# Editing a nanobody against 60S ribosomal protein L31

The target was 60S ribosomal protein L31: MAPTPKQGSKKRVRTALKDVVTREYTVHLQKFVRDKQFKKRTPTAIKGIILFAQRHMGTKDVRIDPKLNEAVWAKGVRYPPRRIRIRLERKRNDDEDAKEKLYTYATHVAGITNFHGLENEVIDAE

The starting nanobody, numbered sequentially rather than by an antibody scheme, was: EVQLVESGGGVVQPGGSLRLSCVASRITFNDAVFAWYRQTPGNQRDWLATIIEEDLALYADSVKGRFTVSRDNAKNTVYLQMNSLRPEDTALYYCRDMDTQYWGQGTLVTVSS

Here is the predicted structure of the unmutated complex.
Amino acid sequence: MAPTPKQGSKKRVRTALKDVVTREYTVHLQKFVRDKQFKKRTPTAIKGIILFAQRHMGTKDVRIDPKLNEAVWAKGVRYPPRRIRIRLERKRNDDEDAKEKLYTYATHVAGITNFHGLENEVIDAE
Amino acid sequence: EVQLVESGGGVVQPGGSLRLSCVASRITFNDAVFAWYRQTPGNQRDWLATIIEEDLALYADSVKGRFTVSRDNAKNTVYLQMNSLRPEDTALYYCRDMDTQYWGQGTLVTVSS
């Protein structure tokens, strides 16, 4: 059981391809908002999604798809959804002026009525 | 009643800039959340930006880096600074009070060469 030689057996390619990843999460918005005044709950839920995405995708730059914004605001300022399923895509930022090389784009996964048993998923690592 | 009055729309060439204003008649302007939307014929109104606090704004990806939302609490006014305008930015632009869900009347922006 000699260890495999680290050189000469195959070419190893290191790329930044793993910087681009897509994951799906159920975000428990109620835990961000339960201590907030009703008038601040929906804005706090949006902040919670941003913080969640920053933490789980490792980017400071998080962008919210308009349909995700609509889904969170659908019942007004007082009643954000208790849970929401989102898709997070980490992408390269090609803007020469950007301070961050990567950003995360957040979209809504619609049509979920039962969040029990839904797991976090890696959808596309290519 | 809450009244929102947009202004500052007009005709501008591609690459140009406009600043839209929205004056809100509210007792508690400082506590309110405002957003900008736009609408093209045959489509629903599209969210562009939300100003939650003076230093906390959110943007749709389509306008991030080109548009800036801000507020002046002393003047009960929300602004949308639009730079690097493109023909596809041609639309009727609306201010919305997110607390009451009321809309303004809209101000037309036309970007054409």

Every structure and binding outcome described here was computed rather than measured.

Trial 1. The edit M98E put a glutamate in the binder's CDR3, where methionine had rested against target W73. Predicted binding suffered, and the starting design remained the parent. No reliable complex emerged, so the new contacts were unknown. A charged group was probably a poor substitute for a nonpolar chain beside the tryptophan ring.

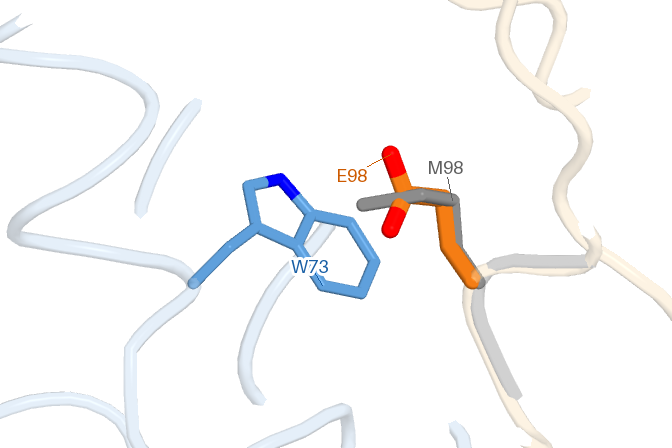
M98E beside target W73, with the variant overlaid on the parent's pose, the old side chain in gray, the new one in orange and target residues in blue. Each close-up shows one of several predicted models, with close polar atoms joined by dashes; the text follows the consensus of the predictions, so the two can differ.

Trial 2. M98L replaced the same methionine, again next to target W73, with leucine. After this edit, the binder was expected to hold the target more loosely than the parent did, and it was dropped. Its placement on the target was uncertain. Since leucine is also nonpolar, methionine's flexible, unbranched shape may have mattered as well as its hydrophobicity.

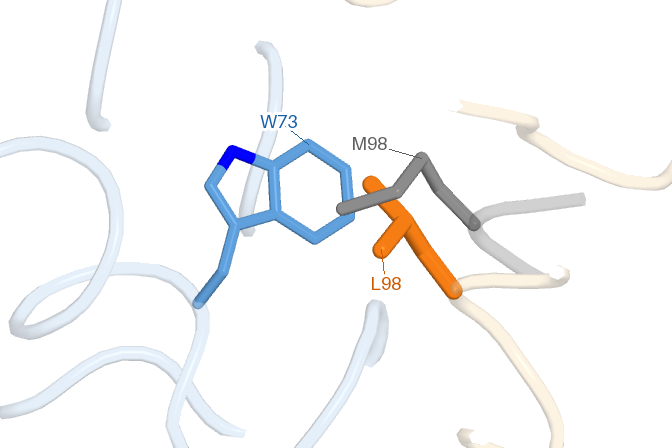
M98L beside target W73.

Trial 3. I52V/L58P changed two CDR2 residues, which had touched target P43 and I46, respectively. Against the parent, the pair was predicted to make a poorer binder and was not kept. The variant had no dependable pose. Valine's shorter reach or proline's constraint on the backbone could have been responsible, but their effects were not separated.

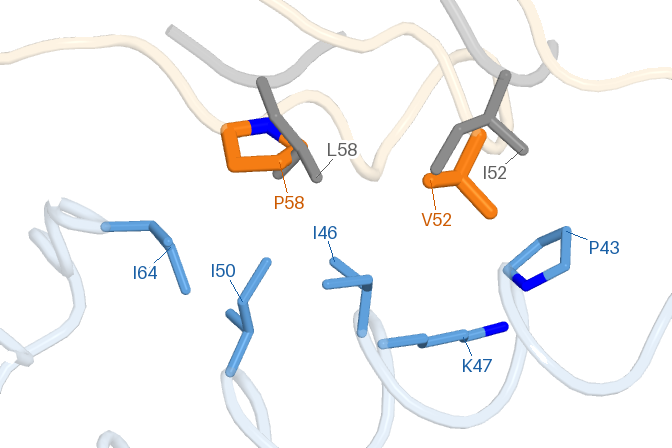
I52V/L58P with target P43, I46, K47, I50 and I64.

Trial 4. M98V/Q101T altered CDR3, where M98 had leaned on target W73 and Q101 had only grazed target W73, K75 and G76. The variant underperformed the parent in predicted binding and was set aside. Its contacts could not be established. Losing methionine was a plausible cause, given the earlier substitutions there, although Q101T may have contributed.

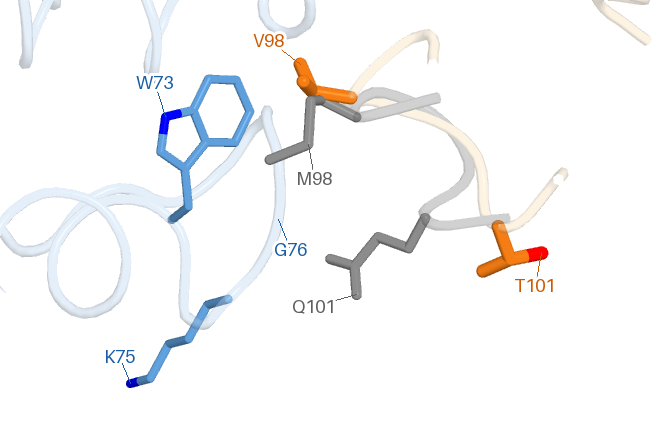
M98V/Q101T with target W73, K75 and G76.

Trial 5. D99W introduced tryptophan in place of a CDR3 aspartate that had made only faint contact with target V77. Modelled binding weakened, so the parent stood. The prediction did not settle on a trustworthy arrangement. The large ring may have been hard to accommodate, or may have changed the shape of the loop.

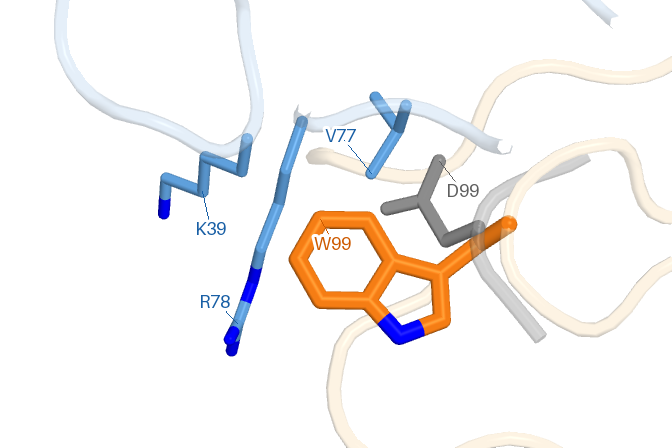
D99W with target K39, V77 and R78.

Trial 6. L56F exchanged a CDR2 leucine, which had lain against target K47, for phenylalanine. After the edit, the binder was predicted to grip the target far more tightly, and it became the parent. F56 kept the contact with target K47 and reached target I50, while binder I52 also met target K47. The broader ring probably covered more of the nonpolar surface formed by the isoleucine and the lysine's hydrocarbon stem on this helix.

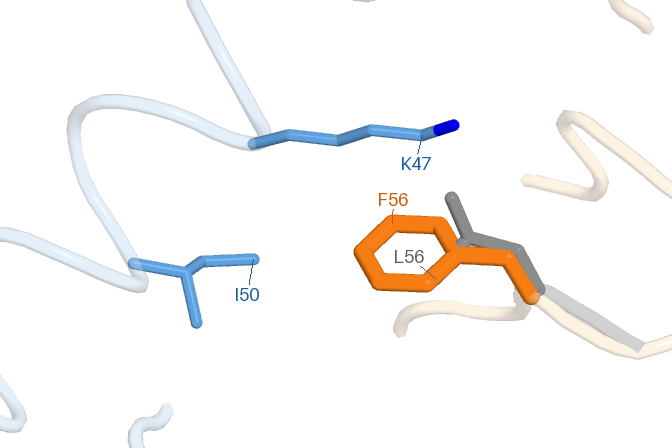
L56F with target K47 and I50.

Trial 7. F56Y added a hydroxyl to the binder ring that now lay across target K47 and I50. This was predicted to leave a much poorer binder than the parent, so F56 stayed. Y56 touched target K47 but no longer I50. Binder I52 lost target K47, binder K64 came away from target R63, and the salt bridge from binder E53 moved from target K47 to K40. The cost of burying a polar group against a nonpolar patch may have displaced the ring and shifted the wider interface.

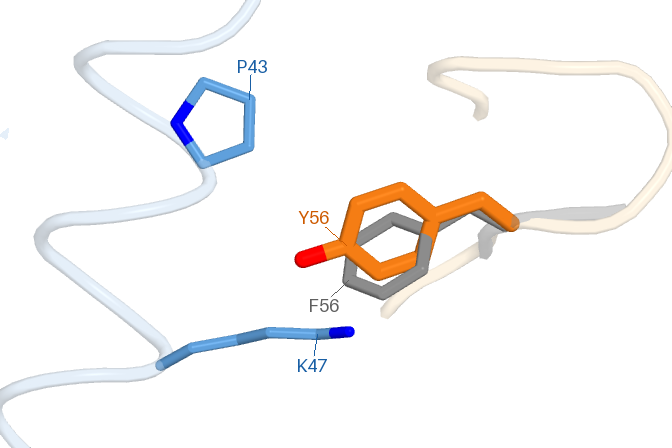
F56Y with target P43 and K47, the parent overlaid on the variant's pose.

Trial 8. V33T placed threonine in CDR1, where the parent's valine had touched target P43 and W73. The variant outperformed the parent in computed binding and took its place. T33 stayed against target W73 but no longer engaged P43. Threonine resembles valine in shape, with a hydroxyl replacing a methyl group, but the contacts did not explain the gain.

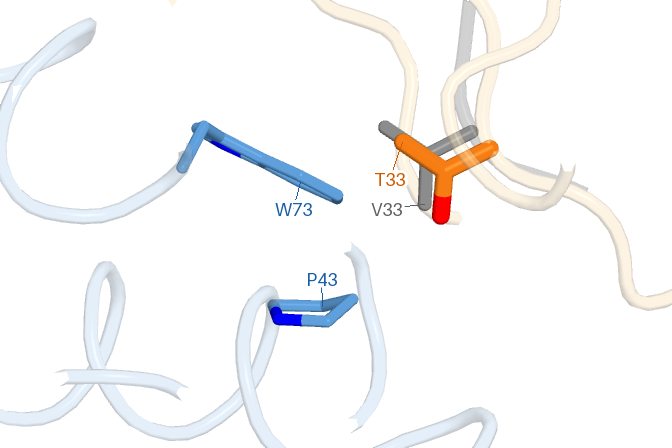
V33T with target P43 and W73.

Trial 9. I52F/D99N changed a CDR2 isoleucine that had contacted target P43 and K47, and a CDR3 aspartate that had skimmed target K39 and V77. Predicted binding improved, and both edits were carried forward. F52 added target I46 to the isoleucine's contacts, and N99 settled against target V77. Binder E53 gained a salt bridge to target K40, and binder Q101 closed onto target G76. Fuller coverage of the helix or a neutral amide beside the valine could have helped, but neither edit was tried alone.

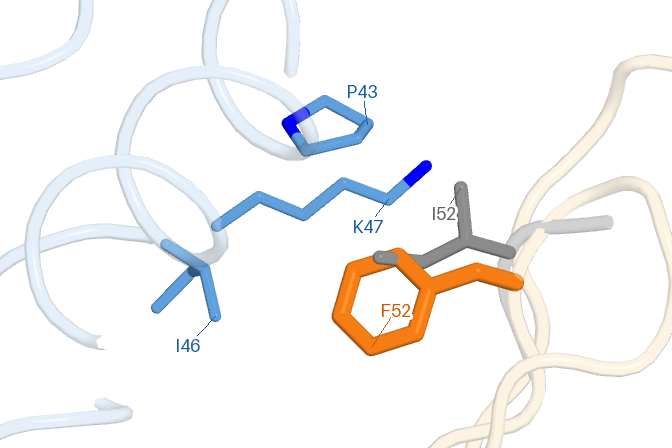
I52F with target P43, I46 and K47.

Trial 10. E53S substituted serine for the CDR2 glutamate that had formed a salt bridge with target K40. Afterward, the binder was expected to hold on about as tightly as the parent, which was retained. S53 made a hydrogen bond to target K40, binder D31 met target K39, and binder E54 formed a salt bridge with target K47. These interactions may have compensated for the lost charge pair.

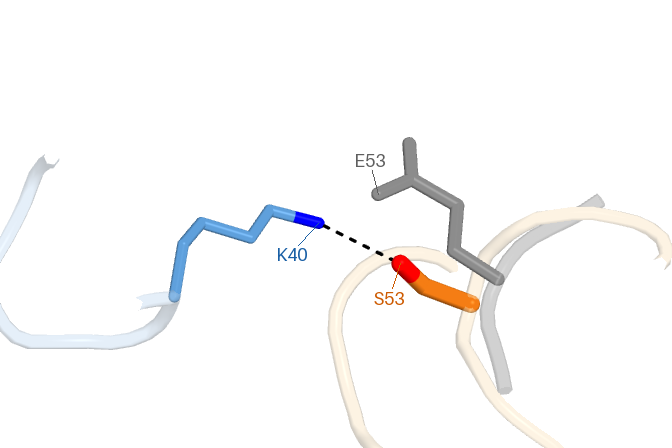
E53S beside target K40.

Trial 11. T50S/R96N changed two lightly engaged binder residues: T50 in CDR2 had brushed target N69, and R96 in CDR3 had brushed target E70. The pair was predicted to make a far poorer binder than the parent and was discarded. No credible docked arrangement was found. Such slight contacts did not account for the loss, which suggested that at least one residue supplied useful charge or structural support.

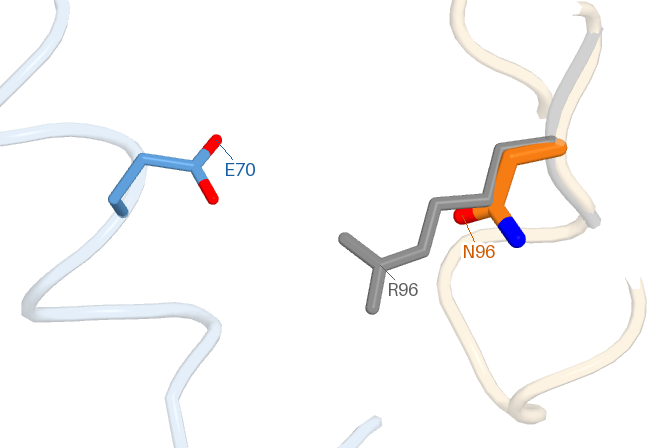
R96N beside target E70, the variant overlaid on the parent's pose.

Trial 12. F52L/L58I altered CDR2, where F52 had covered target P43, I46 and K47, and L58 had sat against target I50 and I64. The variant fell short of the parent in modelled binding and was not adopted. L52 lost target I46, and I58 only grazed target I46, I50 and N69. Binder framework residue Y37 lost its hydrogen bond and packing with target E70, and binder Q101 left target G76, although binder D31 gained target K39. Looser nonpolar packing was a likely cause, with neither edit singled out.

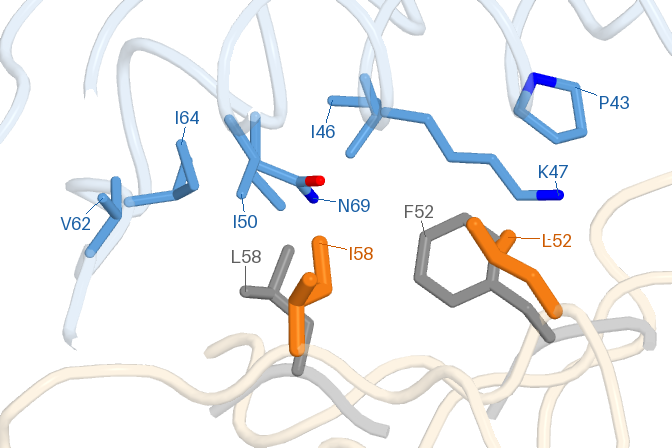
F52L/L58I with target P43, I46, K47, I50, V62, I64 and N69.

Trial 13. M98W put tryptophan in place of the CDR3 methionine resting on target W73. Predicted binding suffered badly, and M98 was kept. The variant could not be placed with confidence. The ring may have been too bulky, and together with the charged and branched replacements, it suggested a site closely fitted to methionine.

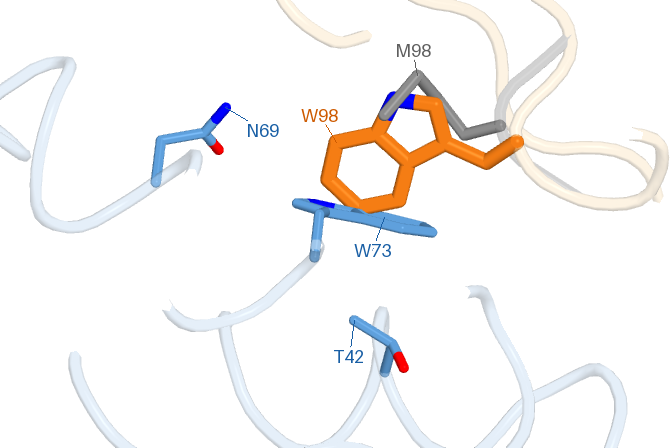
M98W with target T42, N69 and W73, the variant overlaid on the parent's pose.

Trial 14. E53R/Q101K introduced positive charges where binder E53 had paired with target K40 and binder Q101 had touched target G76. After these edits, the binder was expected to hold on far more loosely than the parent, so neither was kept. The modelled complex was too uncertain to interpret. Repulsion from this lysine-rich surface was plausible, but could not be assigned to either edit alone.

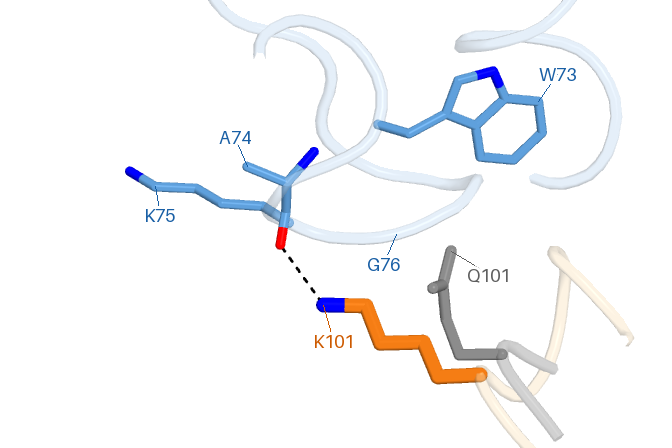
Q101K with target W73, A74, K75 and G76.

Trial 15. A32N/Q101E changed a CDR1 alanine with no consistent target contact and the CDR3 glutamine lying against target G76. The pair was predicted to leave binding essentially unchanged, and the parent stayed. N32 made no lasting contact either, and E101 scarcely reached target G76. Binder D31 met target K39, binder N99 hydrogen-bonded to that lysine's backbone, and binder E54 formed a salt bridge with target K47. Binder Y37 lost its hold on target E70, so gains and losses may have cancelled.

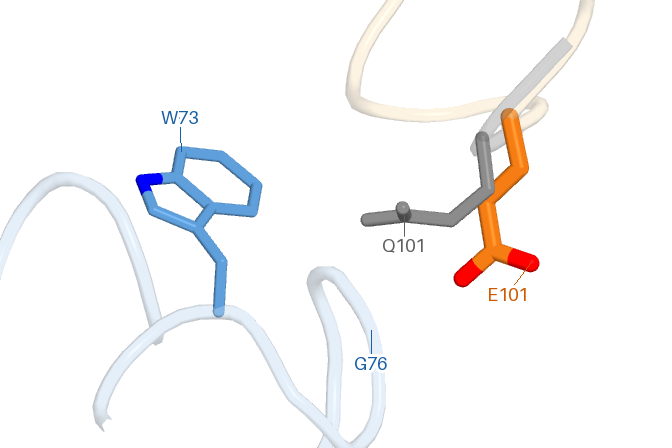
Q101E with target W73 and G76.

Trial 16. F52M replaced the CDR2 ring spanning target P43, I46 and K47 with methionine. The variant performed like the parent in predicted binding, and F52 was retained. M52 reached the same target residues. This position therefore seemed to need nonpolar reach more than aromaticity, consistent with the shorter isoleucine and leucine both missing target I46.

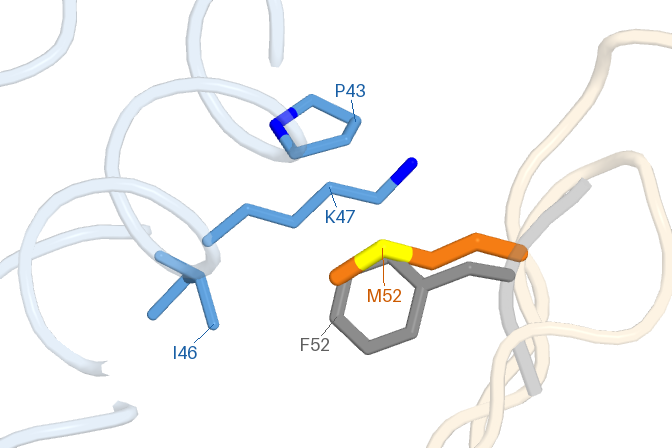
F52M with target P43, I46 and K47.

Trial 17. R96S put serine in place of the CDR3 arginine that had lightly touched target E70. Computed binding deteriorated sharply, and the parent was kept. No well-defined pose remained. This single edit showed that losing R96 was costly in the predictions even with binder T50 intact. The arginine may have offset the charge of target E70 or supported CDR3, but its marginal contact did not reveal the reason.

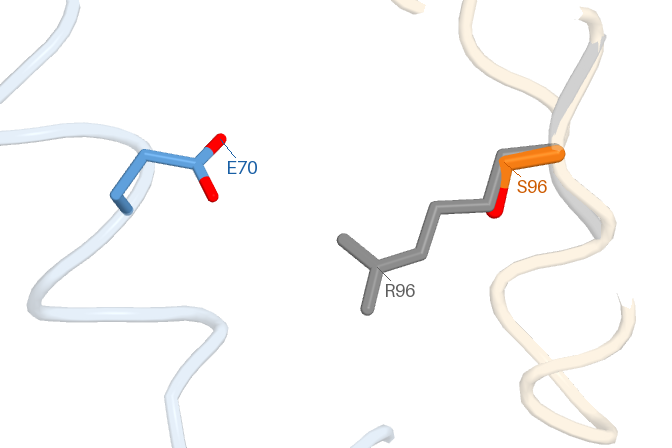
R96S beside target E70, the variant overlaid on the parent's pose.

The best design overall came from trial 9 and carried V33T/I52F/L56F/D99N: EVQLVESGGGVVQPGGSLRLSCVASRITFNDATFAWYRQTPGNQRDWLATIFEEDFALYADSVKGRFTVSRDNAKNTVYLQMNSLRPEDTALYYCRDMNTQYWGQGTLVTVSS

It was predicted to bind far better than the starting nanobody, and its interface was modelled with confidence.

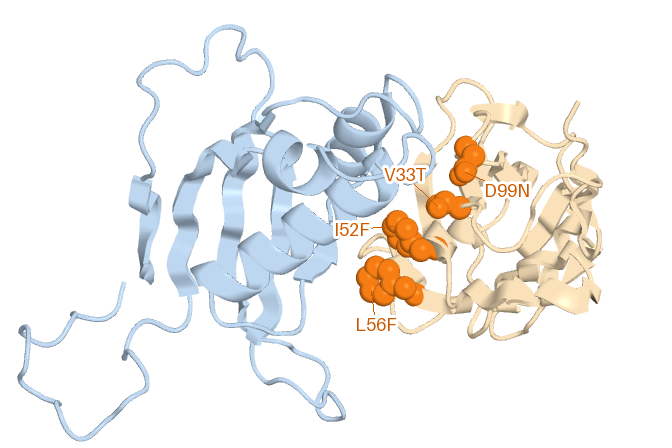
The final complex, with the target in pale blue, the binder in pale orange and the side chains that differ from the start as orange spheres.

Against this target, the predictions favored broad nonpolar coverage by CDR2. Phenylalanine at binder position 56, lying across target K47 and I50, gave the largest gain. Binder position 52 suited phenylalanine or methionine, either of which spanned target P43, I46 and K47, while binder L58 extended the patch to target I50 and I64. Around target W73, the preferred binder residues were threonine at 33 and methionine at 98. Arginine at binder position 96 mattered despite its slight contact. The neutral binder residues N99 and Q101 lay against target V77 and G76, although the benefit of N99 was never isolated.

The binder's framework also took part: Y37 hydrogen-bonded to target E70, W47 lay on target P66 and N69, and D61 paired with target R63 and touched target Y105. None of these was edited, so their preferences remained untested. Binder D31 and E53 formed salt bridges with target K39 and K40, respectively, though serine served about as well at 53.

The predictions argued against replacing binder M98 or R96, adding a hydroxyl to F56, or placing tryptophan at 99. With less certainty, because the edits came in pairs, they also disfavored shorter side chains at 52 combined with proline or isoleucine at 58, and positive charges at both 53 and 101.